Designing an antibody Fv against Carpediemonas membranifera profilin

The target was profilin from Carpediemonas membranifera, a member of a family of small actin-binding proteins.

Target sequence: MSWQEYVDVQLLSTGTLRHAAILGHAGDVWATSNGFNIDQAEIAKIIKGHDDFSILQTGGLTLNGMKYTFIRGDDKTLYMKKLTNGVFLRKTQQAIIVGVHDDQQVPEPAALTVAKLGDYLESVGY

Starting heavy and light variable domains: VH: QVQLVQSGAEVKKPGSSVKVSCKASGGTISLLTISWVRQAPGQGLEWMGWIFPVIGSTNYAQKFQGRVIITADESSNTAYMELNSLKSEDTAVYYCAKLHEDFPDSPREDIIAYFDIWGQGTMVTVSS VL: DIVLTQTPLSLPVSLGDQASISCRSSQSLVYSDGKSYVHWYLQKPGQSPKLLIYKTSERFSGVPDRFSGSGSGTDFTLKISRVEAEDLGVYFCSQVFSLKSVTFGAGTKLELK

Structure prediction before any mutation:
Amino acid sequence: MSWQEYVDVQLLSTGTLRHAAILGHAGDVWATSNGFNIDQAEIAKIIKGHDDFSILQTGGLTLNGMKYTFIRGDDKTLYMKKLTNGVFLRKTQQAIIVGVHDDQQVPEPAALTVAKLGDYLESVGY
Amino acid sequence: QVQLVQSGAEVKKPGSSVKVSCKASGGTISLLTISWVRQAPGQGLEWMGWIFPVIGSTNYAQKFQGRVIITADESSNTAYMELNSLKSEDTAVYYCAKLHEDFPDSPREDIIAYFDIWGQGTMVTVSS
Amino acid sequence: DIVLTQTPLSLPVSLGDQASISCRSSQSLVYSDGKSYVHWYLQKPGQSPKLLIYKTSERFSGVPDRFSGSGSGTDFTLKISRVEAEDLGVYFCSQVFSLKSVTFGAGTKLELK
């Protein structure tokens, strides 16, 4: 099975996310849900933002044409928001899991989906 | 070593429901993809669906869509398969099985999956 | 769905015989690494299926070296070099090429003449 099938069948079937993606630390897209496009400049900003929150706190983050404002983060997970839309960004050993929710999803289940998958990927070396 | 232990045999009437349990030991159910496979008497193996309890995702074979519900309870370390609107054709042994994911060294390559651990099976007899 | 066709459905043998079981897929099972993957299970009388061969040719832990698997594309084979009494039962091939579809062959019953 492919990483794209992992996103489309496993992540999106939870109903907790509007969009999902899995990115590599080299700035590569392993998989992204239909209609969710992330360019390399955006990926580079995500990677830098995990290391230095001030980049996201001052400049926000544009993903798929929507600008998000930094809300909170720790060493693994960032949360950014635009009105009722939000994005969770979970860094693992080899990947970054991106989970987007809108007004049809509750933020807490979206956070859990992203965090739990991140923990699973860490457990298998990813 | 992970082991899967299933609930005991059941006799059901047509139109009723059955819920079979699959308890994991030697591992945590939330880290296992649990699949359900049935075998009618004298017949082959038929995949019903799976659950990935880490994120609560499920997938059902088209034949069982709308009749099967697969769940997991992390606190009891147990997965469940519920089959509704039973017919005599649903008489079978029901197995739970762990779907092993073999992750590649190159992250862009496909993940290989197969069933490495099986439960002992649960006989469900549907008769009037 | 991907259909797996096993032949023969019944394989009578004497102990010590060589046995060969075929599994043919309705679709090519070539993965992104250029290789093809099916898995083999043995169900002994009164028991659940047990993993025998995974990833076409890899023996599972504790499986004797008299078992071997091979194949690519659509054609796969399980061989037993010298059948022993403990090898009797039903052999199933299986594929998980897609998360939406898991299928098994109909089985091959290895039984004494």

Residues are numbered sequentially along each chain, and those not marked heavy or light belong to the target. All structures and effects described here were computed, so they are plausible predictions that no experiment has verified.

The starting design lay across the target's two terminal helices. In CDR-H2, heavy F52, V54 and I55 covered a patch including Q10, L117 and Y120. In CDR-H3, heavy F103 sat among W3, Y120, V124 and Y126, while heavy I111 held M1, W3 and Y6. CDR-L3 met M1, E5 and V9. Each variant was made from, and compared with, the running best, initially this design.

1. The first variant combined heavy P104G with light L99G. The proline's backbone had hydrogen-bonded to Y126, and the leucine had rested on M1, E5 and V9. Predicted affinity decreased sharply, and the starting design was retained. No reliable pose emerged. Glycine may have loosened either loop, but the two effects could not be separated.

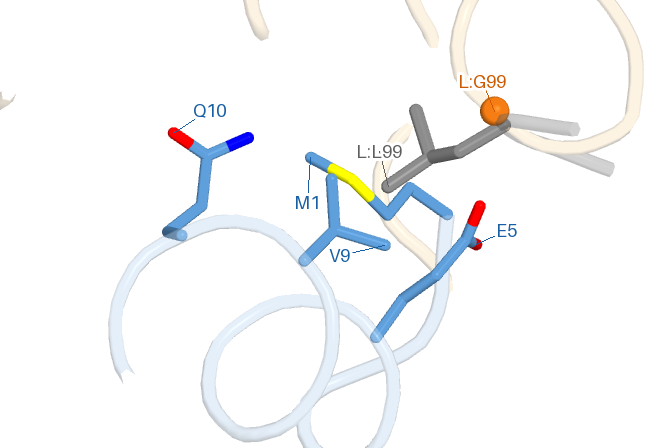
Light L99G near target M1, E5, V9 and Q10, with the old side chain gray, the new one orange and the target's residues blue. Each close-up shows one of several predicted models, with close polar atoms joined by dashes; the text goes by what most predictions agree on, which may be fewer bonds.

2. Heavy R108G/light L99G removed a CDR-H3 salt bridge to D28 and the same leucine. The pair was predicted to boost binding and became the running best. Heavy G108 only grazed W3, W30 and Y126, light G99 made a backbone hydrogen bond to E5, and heavy S57 gained a hydrogen bond to Q10. The salt bridge thus appeared dispensable, and heavy P104G became the likelier cause of the first result.

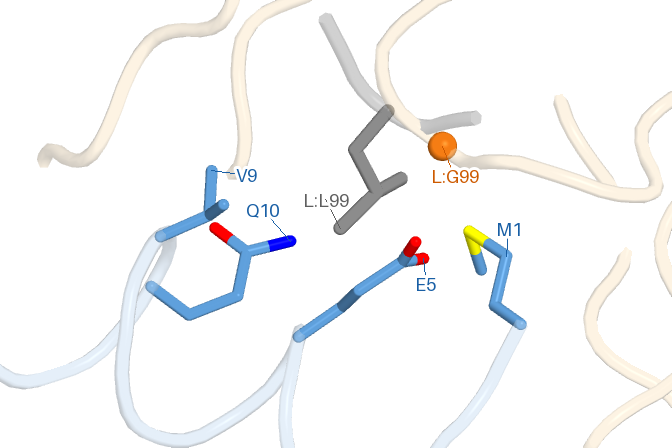
Light L99G beside target M1, E5, V9 and Q10.

3. Heavy G108T/light G99V put branched side chains on both new glycines, one skimming W3, W30 and Y126, the other bonded to E5. Predicted affinity decreased steeply, so the glycines stayed. The complex could not be modelled with confidence, and either mutation might have crowded its loop.

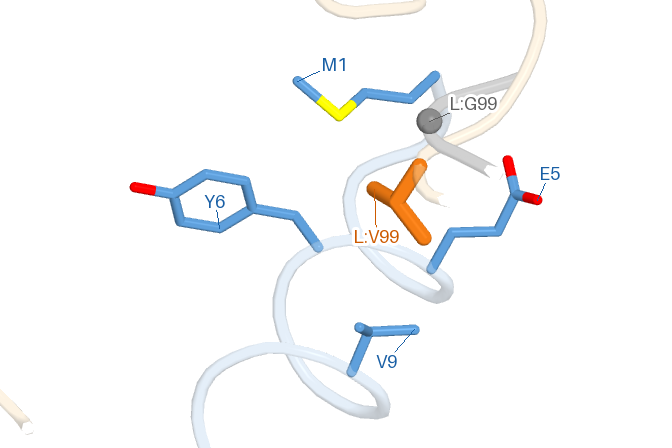
Light G99V with target M1, E5, Y6 and V9.

4. Heavy P104N replaced the proline that lay against Y126 and bonded to it through the backbone. This was predicted to diminish binding greatly and was discarded. Again no dependable pose was found. Since asparagine can make the same backbone bond, the ring's rigidity or packing probably mattered.

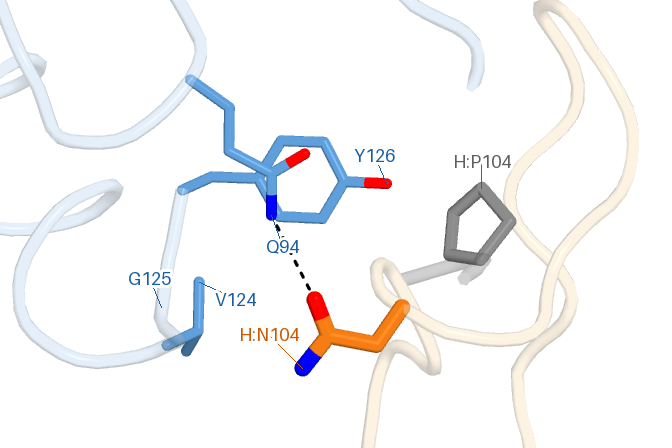
Heavy P104N near target Q94, V124, G125 and Y126.

5. Heavy S57L exchanged a CDR-H2 serine, which touched and hydrogen-bonded to Q10, for a larger hydrophobic residue. A large decrease in predicted affinity ruled it out. Leucine reached V9 and Q10 without the hydrogen bond, while heavy N59 left V9 and light S98 lost its bond to E5. The added bulk may have displaced these neighbors.

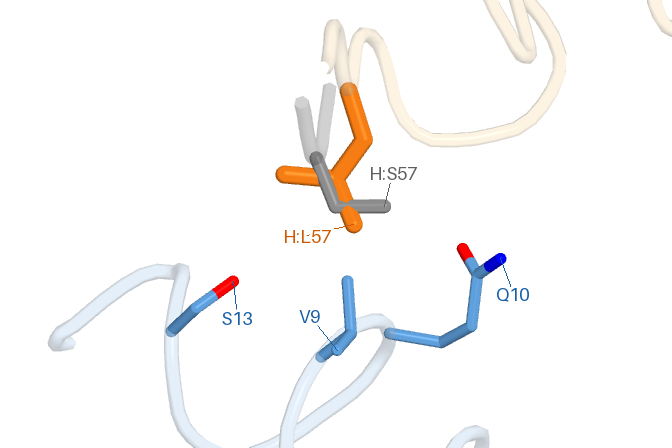
Heavy S57L alongside target V9, Q10 and S13.

6. Heavy P107E introduced a charge where a CDR-H3 proline had leaned on W30 and Q94. Predicted affinity decreased markedly, and the proline was kept. With no trustworthy pose, one could only infer that a flexible acid was a poor substitute for a rigid ring against tryptophan.

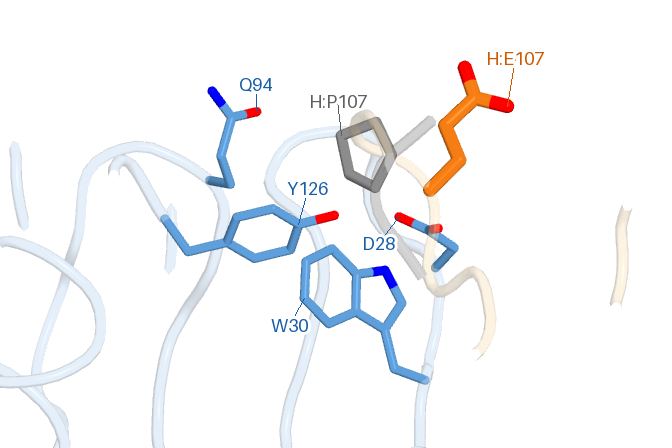
Heavy P107E, laid onto the earlier design's pose, with target D28, W30, Q94 and Y126.

7. Heavy F103L altered the residue nestled among W3, Y120, L121, V124 and Y126. Though conservative, the mutation was predicted to diminish binding severely and was dropped. The pose became uncertain, suggesting that this aromatic pocket needed a broad, flat ring as well as hydrophobicity.

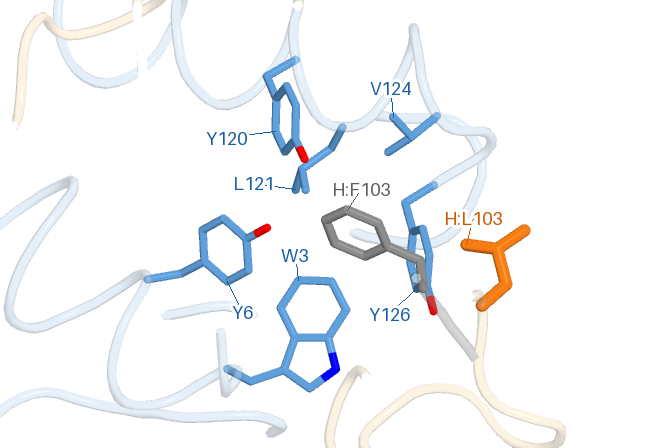
Heavy F103L among target W3, Y6, Y120, L121, V124 and Y126.

8. Heavy F52L/light G99N changed a ring lying on Q10 and Y120 and the glycine bonded to E5. Predicted affinity was essentially unchanged, and the running best stood. Leucine kept only Y120, while asparagine retained the backbone bond and added packing and a side-chain hydrogen bond to E5. A gain may have offset a loss, or both mutations may have been neutral.

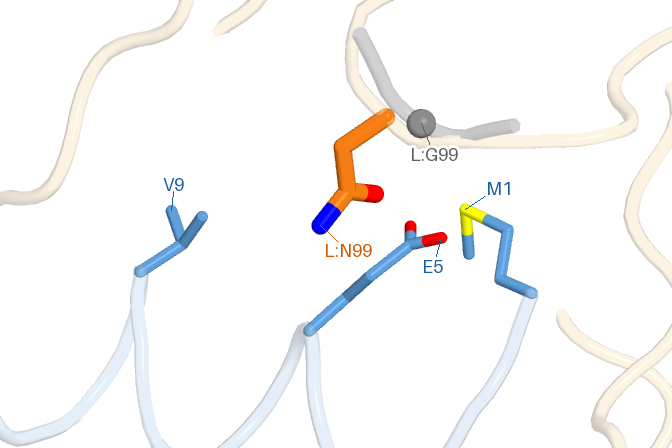
Light G99N next to target M1, E5 and V9.

9. Light F97L shrank a CDR-L3 residue that merely brushed M1. Predicted affinity decreased, so phenylalanine remained. Leucine had no persistent target contact. So small a contact change explained little, and the ring may instead have supported the binder's own loops.

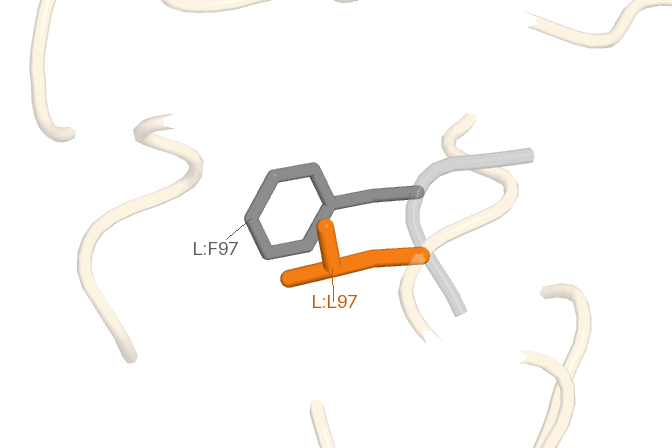
Light F97L, with no target residue close enough to be drawn.

10. Light G99I placed a hydrophobic side chain where glycine had offered its backbone bond to E5. Predicted affinity increased, making this the running best. Isoleucine lay against M1, E5, V9 and Q10, and heavy D110 and A113 also met M1. Covering this face of the helix probably helped. The similar valine of variant 3 now seemed less suspect than its partner, heavy G108T.

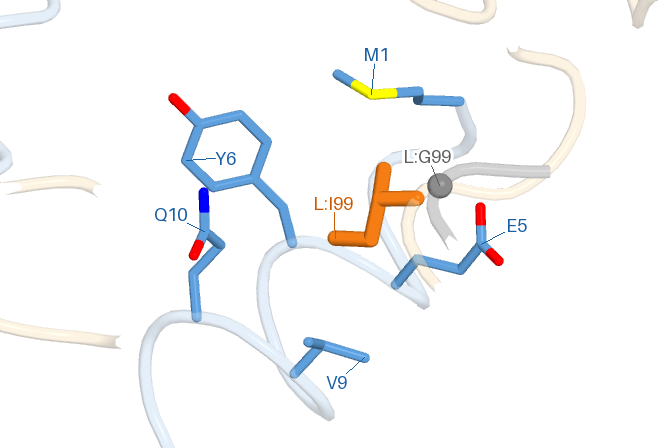
Light G99I with target M1, E5, Y6, V9 and Q10.

11. Heavy F103I/S106K changed the ring in the W3 and Y120 pocket and a serine that only grazed Y126. Together they were predicted to diminish binding strongly, and neither was kept. Isoleucine reached only V124 and Y126, and lysine made no lasting contact. An underfilled pocket would agree with variant 7, although lysine may have contributed.

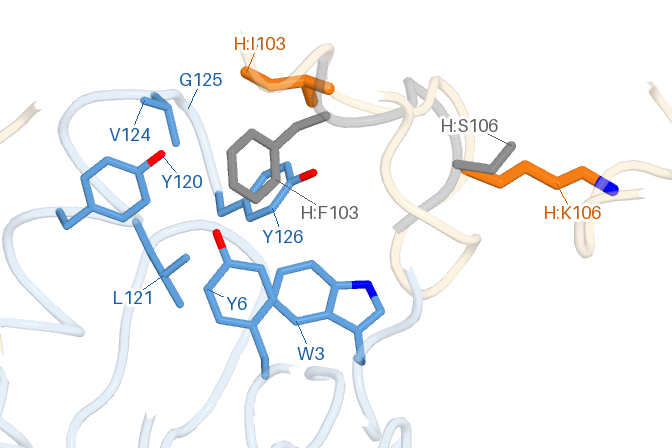
Heavy F103I/S106K near target W3, Y6, Y120, L121, V124, G125 and Y126.

12. Heavy E109Y/light Y31V replaced a glutamate whose backbone bonded to W3 and a CDR-L1 tyrosine at the edge of M1. Predicted affinity decreased, and the pair was set aside. The backbone bond survived, but valine made no stable contact, heavy N59 left V9, and heavy P107 left Q94. Either mutation could have shifted the loops.

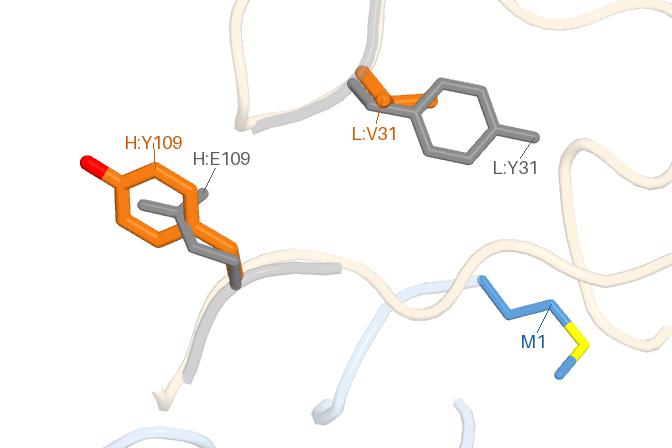
Heavy E109Y/light Y31V with target M1.

13. Heavy P53A/S57A changed a CDR-H2 proline with no regular target contact and the serine bonded to Q10. This variant was predicted to boost binding and took over as the running best. Heavy A53 stayed off the target, heavy A57 touched Q10 without a hydrogen bond, and heavy I111 gained contact with M1. Beside variant 5, this suggested that small size mattered more than the hydroxyl at heavy 57, though neither alanine could be credited alone.

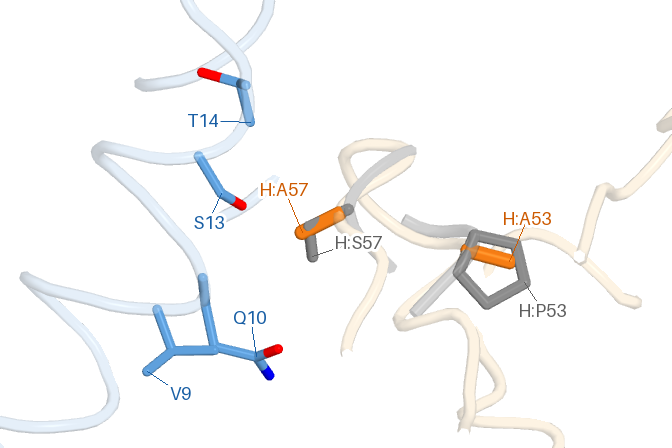
Heavy P53A/S57A near target V9, Q10, S13 and T14.

14. Heavy T58S/light K100Q altered a threonine just reaching S13 and a lysine resting on V9. Predicted affinity held about level, so the running best was unchanged. Serine made no consistent contact, while glutamine still met V9. The lysine's charge seemed unnecessary for that contact.

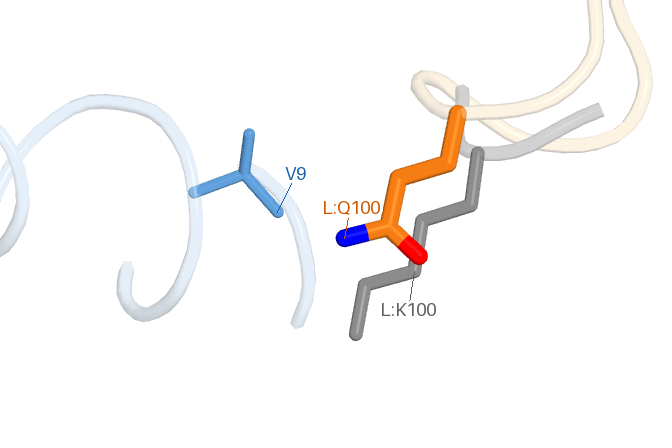
Light K100Q beside target V9.

15. Heavy G108L added bulk to the glycine skimming W3, W30 and Y126. The result was a large decrease in predicted affinity, and glycine stayed. Leucine found no stable target contact. Despite some gains elsewhere, heavy F103 lost L121, heavy P107 lost Q94, and heavy N59 lost V9. Glycine probably allowed a loop shape that larger residues disturbed.

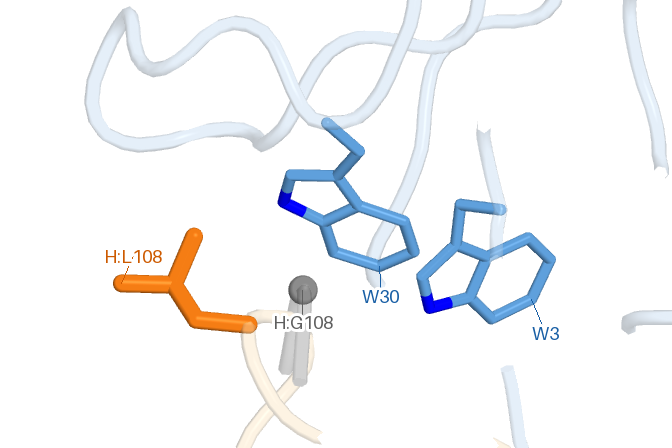
Heavy G108L near target W3 and W30.

16. Heavy F103K/P107S put polar residues in place of the pocket-filling phenylalanine and the proline on W30 and Q94. The combination was predicted to diminish binding greatly and was not adopted. No credible pose remained. Both positions had already resisted substitution, so either change might have sufficed.

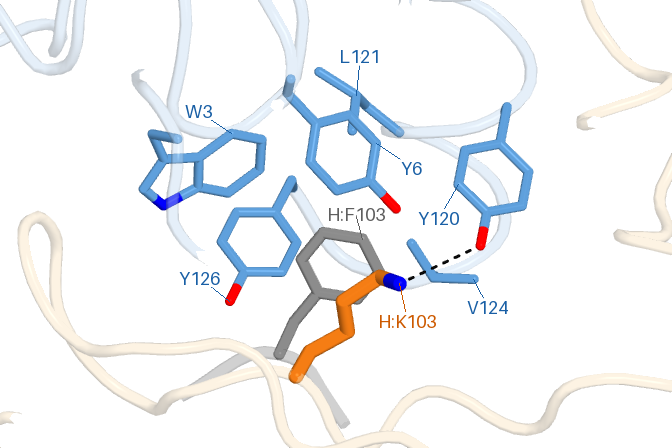
Heavy F103K among target W3, Y6, Y120, L121, V124 and Y126.

The best design overall was variant 13, which differed from the start by heavy P53A/S57A/R108G and light L99I. Its interface was modelled with confidence, and its predicted affinity was far higher than that of the starting design.

Final sequences: VH: QVQLVQSGAEVKKPGSSVKVSCKASGGTISLLTISWVRQAPGQGLEWMGWIFAVIGATNYAQKFQGRVIITADESSNTAYMELNSLKSEDTAVYYCAKLHEDFPDSPGEDIIAYFDIWGQGTMVTVSS VL: DIVLTQTPLSLPVSLGDQASISCRSSQSLVYSDGKSYVHWYLQKPGQSPKLLIYKTSERFSGVPDRFSGSGSGTDFTLKISRVEAEDLGVYFCSQVFSIKSVTFGAGTKLELK

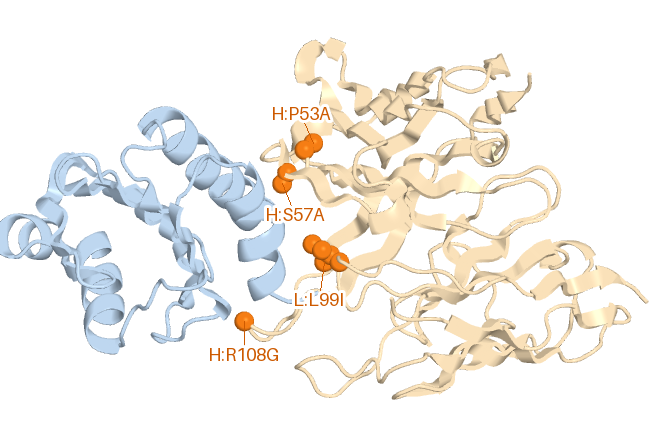
The final complex, with the target pale blue, the binder pale orange and the side chains that differ from the start as orange spheres.

The predictions favored an aromatic ring at heavy 103, filling the pocket of W3, Y120, L121, V124 and Y126, supported by prolines at heavy 104 and 107 and glycine at heavy 108. They favored isoleucine at light 99 against M1, E5 and V9, and a small residue at heavy 57 beside Q10. Hydrophobic heavy V54, I55 and I111 and the hydrogen bonding of heavy E101 to Y120 also carried the modelled interface, though none was varied. The changes to avoid were aliphatic or charged replacements for heavy F103, loss of either of those prolines, bulk at heavy 57 or 108, and shrinking light F97. Overall, the predictions favored close hydrophobic packing and a well-shaped CDR-H3, and required neither the salt bridge to D28 nor the serine's hydrogen bond to Q10.